Interviewer: The starting design is an antibody Fv against a cell wall-associated hydrolase from Actinomycetes, possibly just one domain of it.

Target: MFELDPPDLRSSELWADAEFTERVAVACPLDLVLFNATQDAWGAHVGVCVGDDQILHLCAEVGHPVVWSWQEFAERKRYRTVVGIKRVVRRVDECPQP

Starting design: VH: DVHLQESGPGLVKPSQSLSLTCYVTGYSNTDGILLTWIRQFPGNKLEWMGYIDGRDLTLYNPSLKNRISITRDTSKNQFFLKLNSVTAEDTASYYCAATPTDTDDGAIYWGQGTTLTVSS VL: QIVLTQSPAIMSASPGEKVTLTCSASSTVDEDDLYWYQQKPGSSPKLWIYSASNLASGVPARFSGSGSGTSYSLTISSLEAEDGASYFCHQDELAPETFGGGTKLEIK

How does it sit?

Designer: Every structure and binding effect here is computed, not measured. Numbering runs sequentially along each chain, and residues without a VH or VL label are the target's.

VL surrounds a basic target loop. VL D32, D33, Y35, D92 and E93 converge on K77, VL L94 lies against R76, and VL D92 and E97 form salt bridges with R80. VL A95 hydrogen-bonds to E75, backbone to backbone. VH Y51 and L59 meet the helix around A74, VH L34 rests on R80, VH R55 on the strand residue V82, and the backbone of VH T101 pairs with that of Q39.

Interviewer: Do VL D92E and A95P make the binder stickier in the predictions?

Designer: No, it is predicted to be far less sticky. Both lie in CDR-L3. Glutamate lengthens the side chain that bridged K77 and R80, while proline lacks the backbone NH that may serve the bond to E75. Either could disrupt the fit, but no reliable pose emerges to tell us.

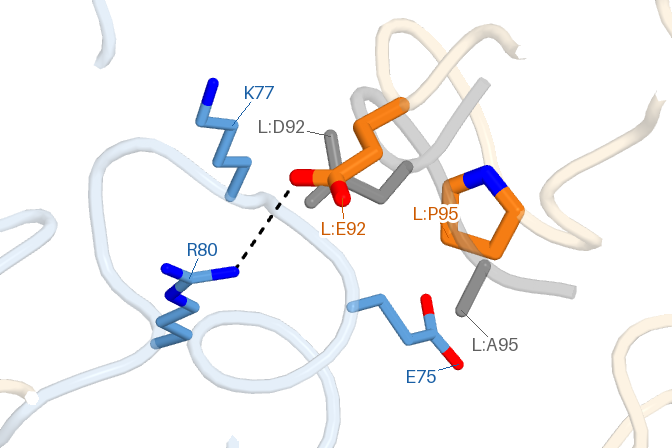
VL D92E and A95P near E75, K77 and R80, with old side chains gray, new ones orange and target residues blue. The close-ups each come from a single predicted structure, whose polar contacts are dashed; the discussion ignores those that don't recur across predictions.

Interviewer: Summarise the predicted consequence of VH R55V with VL E93D and L94Q.

Designer: Greatly reduced binding is predicted. The short valine in CDR-H2 no longer reaches V82. In CDR-L3, glutamine gives up leucine's packing against R76 and only grazes E61 and E75. VL D93 keeps the backbone bond to K77, though VL D32 loses its own. The lost packing is a plausible cause.

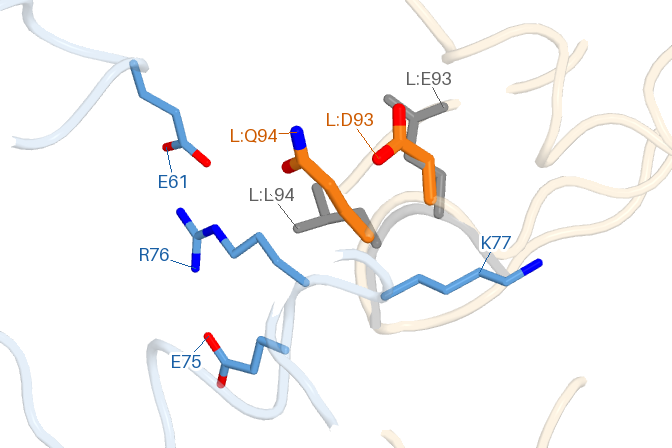
VL E93D and L94Q with E61, E75, R76 and K77.

Interviewer: Rank VH T58N with VL D33Y and E93D against the parent, meaning the best design so far.

Designer: They look equivalent in the predictions. VH 58 makes no lasting contact either way. In CDR-L1, tyrosine replaces a salt bridge to K77 with packing, and the VL D32 bond goes. Meanwhile VL D93 and D30 gain salt bridges to R78, and VH Y51 meets R80. Gains and losses may cancel, and the parent stays.

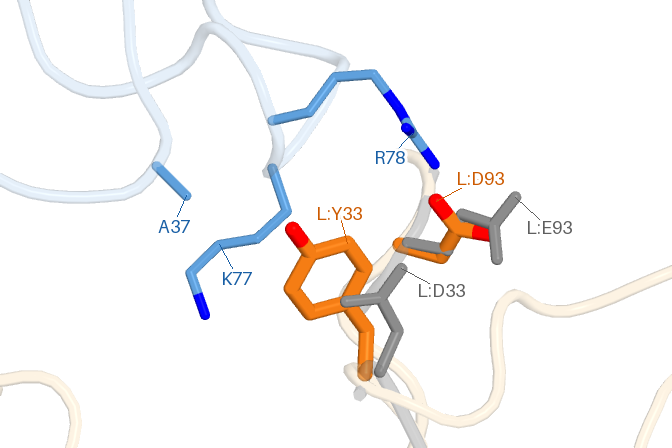
VL E93D and D33Y with A37, K77 and R78.

Interviewer: Claim: VH L57R with VL D32L and A95F is predicted to beat the parent. Agree or disagree?

Designer: Disagree; the prediction is far worse. VH L57 brushed W70 and A74, an uncharged patch that may not suit arginine. VL D32 and A95 held K77 and E75 through backbone bonds, and both become larger and hydrophobic. Without a trustworthy pose, I can't separate their effects.

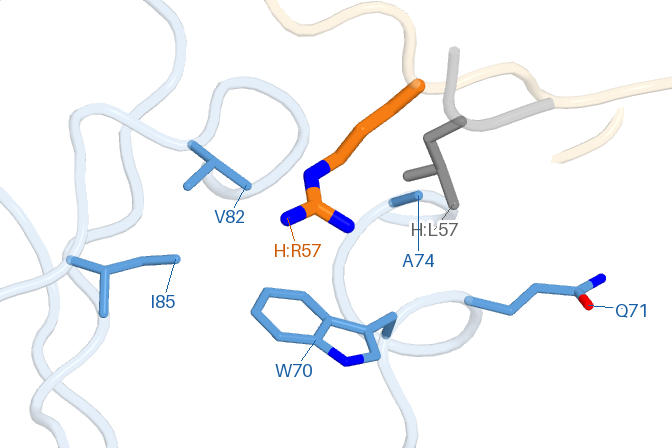
VH L57R among W70, Q71, A74, V82 and I85.

Interviewer: After VH T58W, L59N and T101S, how well should it bind?

Designer: Probably far less well, by the computation. Asparagine trades leucine's packing along Q71, A74 and E75 for hydrogen bonds to Q71 and the A74 backbone. The tryptophan finds no stable partner, and serine in CDR-H3 loses the backbone bond to Q39. New hydrogen bonds need not repay lost packing, since polar groups must shed water to form them.

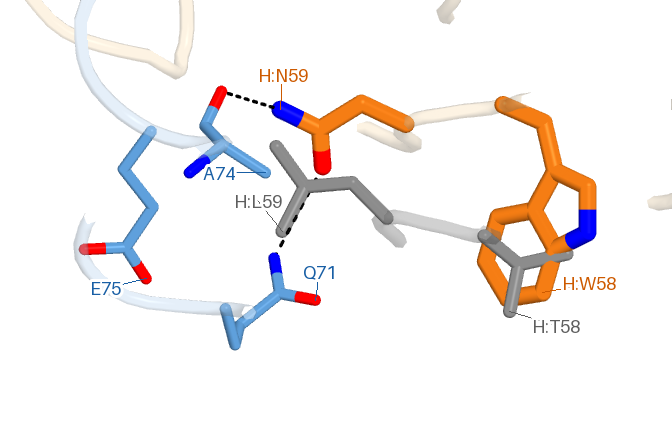
VH L59N and T58W beside Q71, A74 and E75.

Interviewer: Are VH L34F and VL D92T expected to make it stickier?

Designer: No, about equally sticky in the model. Phenylalanine in CDR-H1 covers T81 as well as R80. Threonine loses aspartate's salt bridges but stays against K77 and bonds to its backbone. VL D33 and E93 switch from bonds with K77 to salt bridges with R78. So the charge at VL 92 seems dispensable, at least in this company. The parent is unchanged.

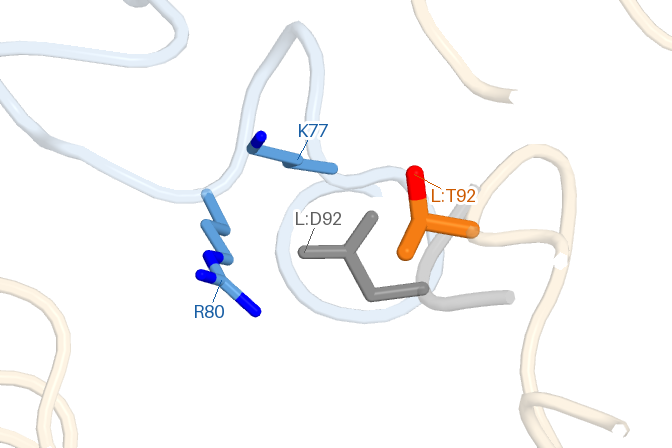
VL D92T with K77 and R80.

Interviewer: What is the computed consequence of VH L34V, T101V and D102E?

Designer: Reduced binding is expected. The shorter VH V34 falls away from R80, VH V101 loses the backbone bond to Q39, and VH E102 drops aspartate's faint touch there. VL D92 also loses its bridge to R80. With nothing gained, the looser hold on R80 and Q39 probably explains it.

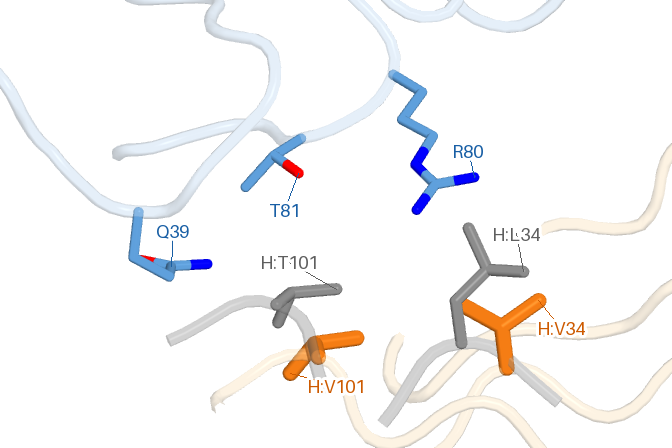
VH T101V and L34V near Q39, R80 and T81.

Interviewer: Which is predicted to bind more strongly, the parent or VL Y35W with D92G?

Designer: The parent, by a wide predicted margin. Tryptophan lies against K77 but loses tyrosine's hydrogen bond to it. Glycine has no side chain to bridge K77 and R80, and the VL D32 bond disappears too. Lysine's charged tip needs polar partners, and this variant removes several together.

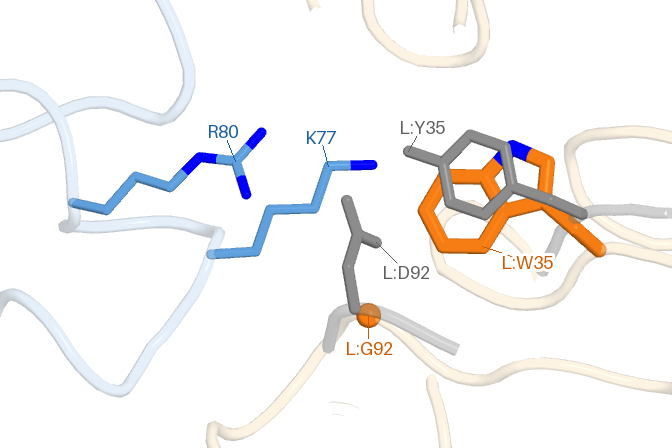
VL D92G and Y35W with K77 and R80.

Interviewer: Claim: VH D102T and D104Y with VL A95S improve predicted binding. Do you agree?

Designer: I disagree; it is modelled as far worse. The CDR-H3 aspartates only skimmed Q39 and T38. Now the threonine makes no contact, while the tyrosine settles against R80. VH L34 loses R80, and the bonds from VH Y51 to A74 and VH T101 to Q39 vanish. Since VL S95 keeps alanine's contacts with E75, I suspect the tyrosine displaces VH, though it isn't tested alone.

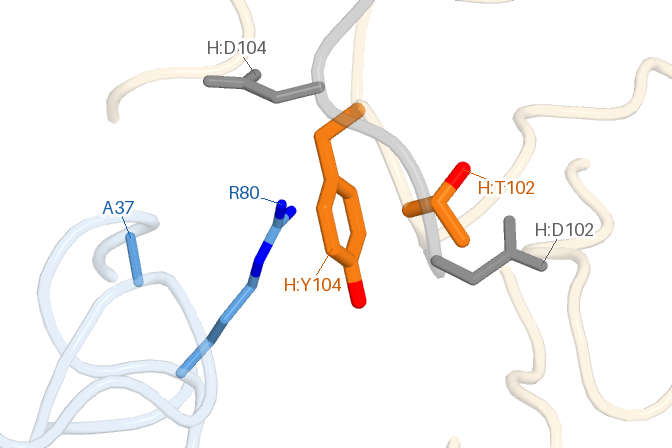
VH D104Y and D102T near A37 and R80, with the old binder laid onto the new pose.

Interviewer: How does the prediction look after VH R55V and VL D32W?

Designer: It probably binds less well than before. Tryptophan keeps the backbone bond to K77 and adds packing against A37 and K77, while valine again loses V82. Both variants carrying VH R55V decline, which suggests that position needs reach, although burying VL D32's replacement could carry its own cost.

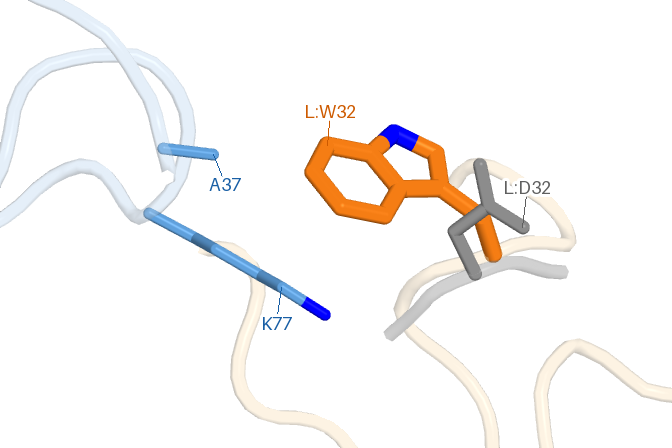
VL D32W with A37 and K77.

Interviewer: Do VH L57I and L59V with VL E93Q make it stickier in the model?

Designer: Yes, it is predicted to be stickier, and this becomes the parent. VH I57 skims W70 and A74 as leucine did. VH V59 keeps A74 and E75 but lets go of Q71, and VL Q93 retains the backbone bond to K77. These contacts don't explain the gain. Isoleucine and valine branch close to the backbone and might steady CDR-H2, but no single mutation can take the credit.

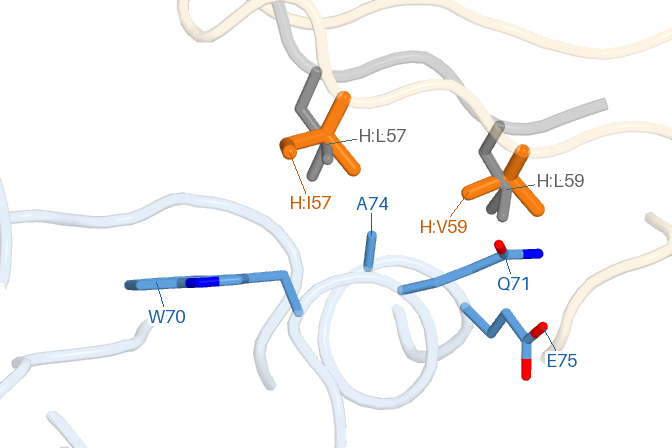
VH L59V and L57I with W70, Q71, A74 and E75.

Interviewer: Summarise the predictions for VH V59L with VL Q93E and L94I.

Designer: Sharply reduced binding is predicted against the new parent. The first two restore starting residues: VH L59 regains Q71 but loses A74, and VL E93 keeps the K77 bond. Isoleucine at VL 94 makes only glancing contact with E75 and R76. As glutamine also lost that packing, leucine's shape may matter, though the reversions could contribute.

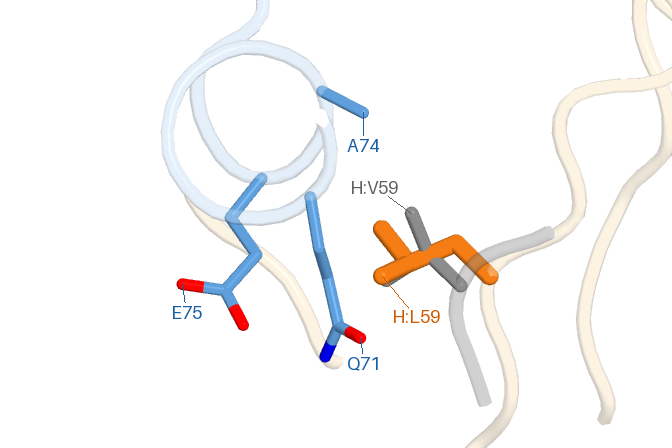
VH V59L beside Q71, A74 and E75.

Interviewer: Where do the predictions rank VL D92Y with A95I against the parent?

Designer: The parent is expected to bind much more strongly. A large ring replaces the aspartate serving K77 and R80, and a branched side chain replaces the alanine against E75. No dependable pose results. That has also happened with proline and phenylalanine at VL 95, so I infer little room there.

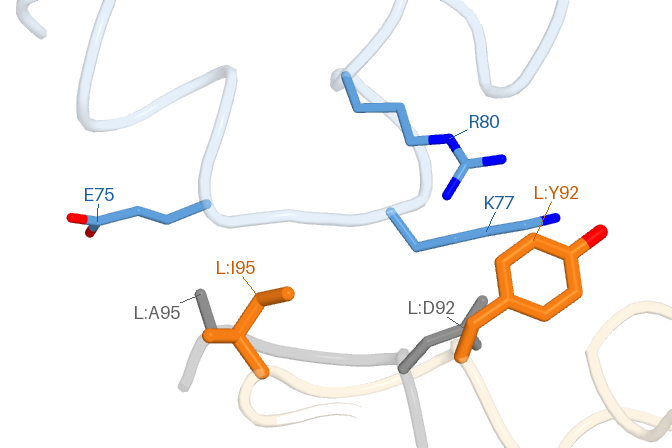
VL D92Y and A95I near E75, K77 and R80.

Interviewer: Claim: VH G32L with R55W is a better predicted binder than the parent. Agree?

Designer: No; it is computed to be about equal. Tryptophan extends arginine's contact with V82 across G84 and I85 and hydrogen-bonds to the V82 backbone. VH L32, where glycine made no contact, meets Q39, as does VH T101, and VH I57 settles on W70. But VH V59 loses E75, VL L94 loses R76, and VL D32 loses its K77 bond, perhaps offsetting the gains. The parent stays.

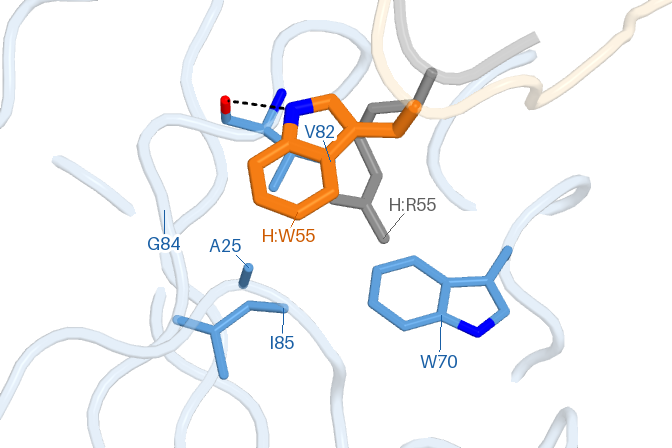
VH R55W among A25, W70, V82, G84 and I85.

Interviewer: After VH D104Y with VL D33N and D92W, what binding do you expect?

Designer: Probably much weaker than before. The tyrosine loses a slight contact with T38 and gains nothing. VL N33 and W92 still lie against K77, the tryptophan against R80 too, but their salt bridges are gone, as is the one from VL E97 to R80. Earlier variants tolerated losing charge at these VL positions, so the combined loss or tryptophan's bulk may be the trouble.

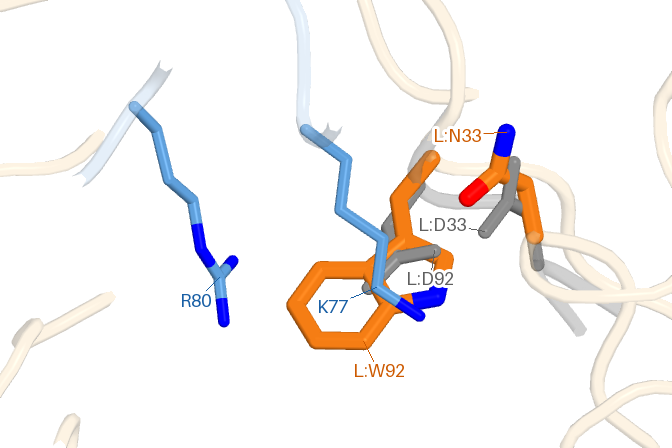
VL D92W and D33N with K77 and R80.

Interviewer: Is the variant with VH R55W and T58A predicted to be stickier?

Designer: No, the prediction is about equally sticky, so it isn't kept. Tryptophan again bonds to the V82 backbone and covers V82 and I85, with VH I57 against W70. Alanine merely brushes Q71, as threonine did. The ring seems to suit this hydrophobic strand, yet the extra contact brings no clear benefit.

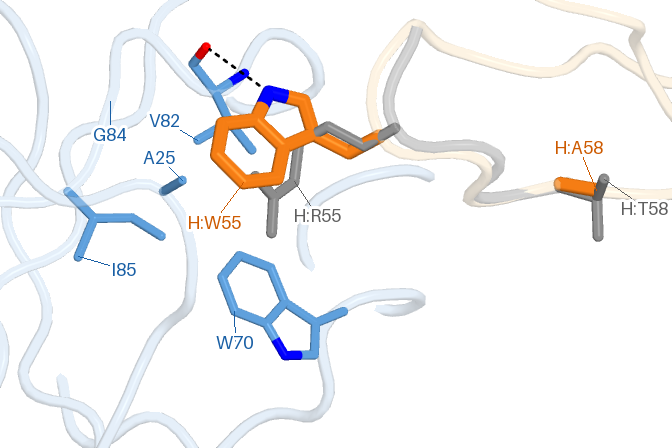
VH R55W and T58A with A25, W70, V82, G84 and I85.

Interviewer: And the computed consequence of VH R55W with D102N?

Designer: Essentially unaltered binding is predicted, and the parent stands. Tryptophan spans V82, G84 and I85 with the same backbone bond, and VH I57 again meets W70. Asparagine grazes Q39 just as aspartate did, suggesting that this peripheral charge matters little.

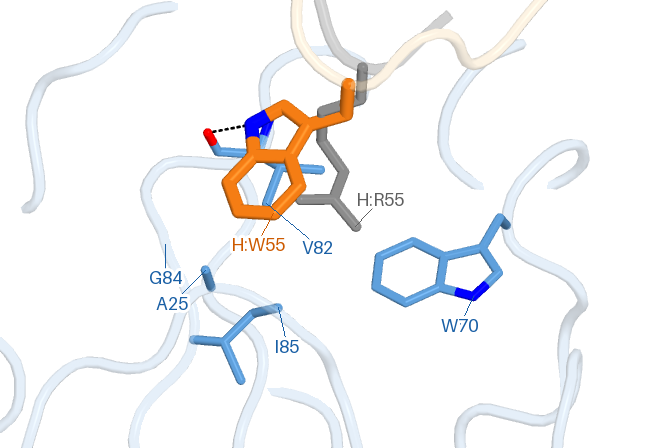
VH R55W beside A25, W70, V82, G84 and I85.

Interviewer: Rank VH D53T with R55W against the parent.

Designer: The variant appears stronger in the predictions and becomes the new parent. Tryptophan makes its familiar contacts with V82 and I85. Threonine lightly touches A74 and R80, where aspartate only skimmed R80, and VH I57 now rests against both W70 and A74. Since VH R55W was neutral with other partners, VH D53T probably makes the difference, perhaps by removing a charge and letting CDR-H2 settle closer. It is never tested without the tryptophan.

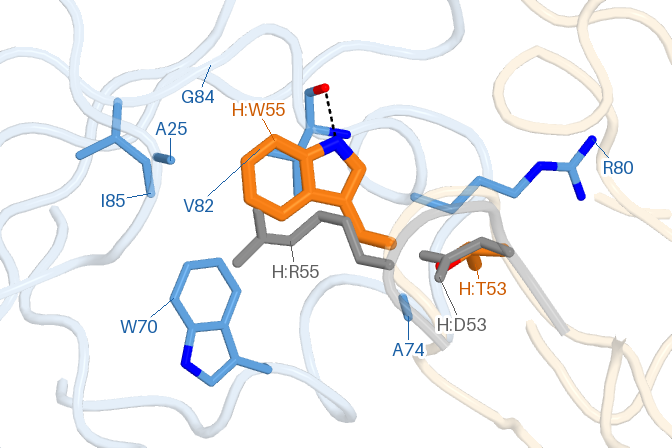
VH R55W and D53T with A25, W70, A74, R80, V82, G84 and I85.

Interviewer: Which design is best overall?

Designer: That last variant, carrying VH D53T, R55W, L57I and L59V with VL E93Q. It is predicted to bind far better than the start, with a confidently modelled interface.

Final design: VH: DVHLQESGPGLVKPSQSLSLTCYVTGYSNTDGILLTWIRQFPGNKLEWMGYITGWDITVYNPSLKNRISITRDTSKNQFFLKLNSVTAEDTASYYCAATPTDTDDGAIYWGQGTTLTVSS VL: QIVLTQSPAIMSASPGEKVTLTCSASSTVDEDDLYWYQQKPGSSPKLWIYSASNLASGVPARFSGSGSGTSYSLTISSLEAEDGASYFCHQDQLAPETFGGGTKLEIK

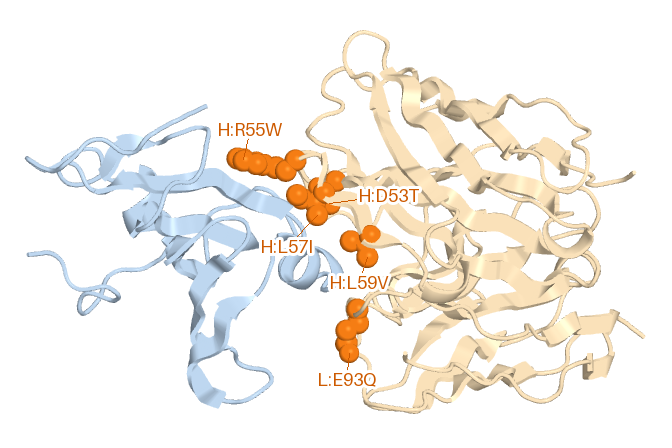
The whole final complex, with the target pale blue, the binder pale orange and side chains that differ from the start as orange spheres.

Interviewer: What does this target want from a binder?

Designer: The predictions favor acidic and polar partners around K77 and R80: VL D33, Y35, D92 and E97, supported by backbone bonds from VL D32 and Q93. They also favor leucine at VL 94 against R76, a small alanine at VL 95 against E75, enough length at VH 34 to reach R80, and VH T101 bonded to Q39.

Along the helix and strand, they favor a largely hydrophobic CDR-H2: VH I57 and V59 over W70, A74 and E75, VH Y51 bonded to A74, and VH W55 on V82 and I85, accompanied by VH T53.

They disfavor variants with bulk at VL 92 or 95, proline at VL 95, tyrosine at VH 104, valine at VH 55, or several of K77's polar partners removed without replacement. These mutations all came in combinations, so the advice on any single position remains an inference.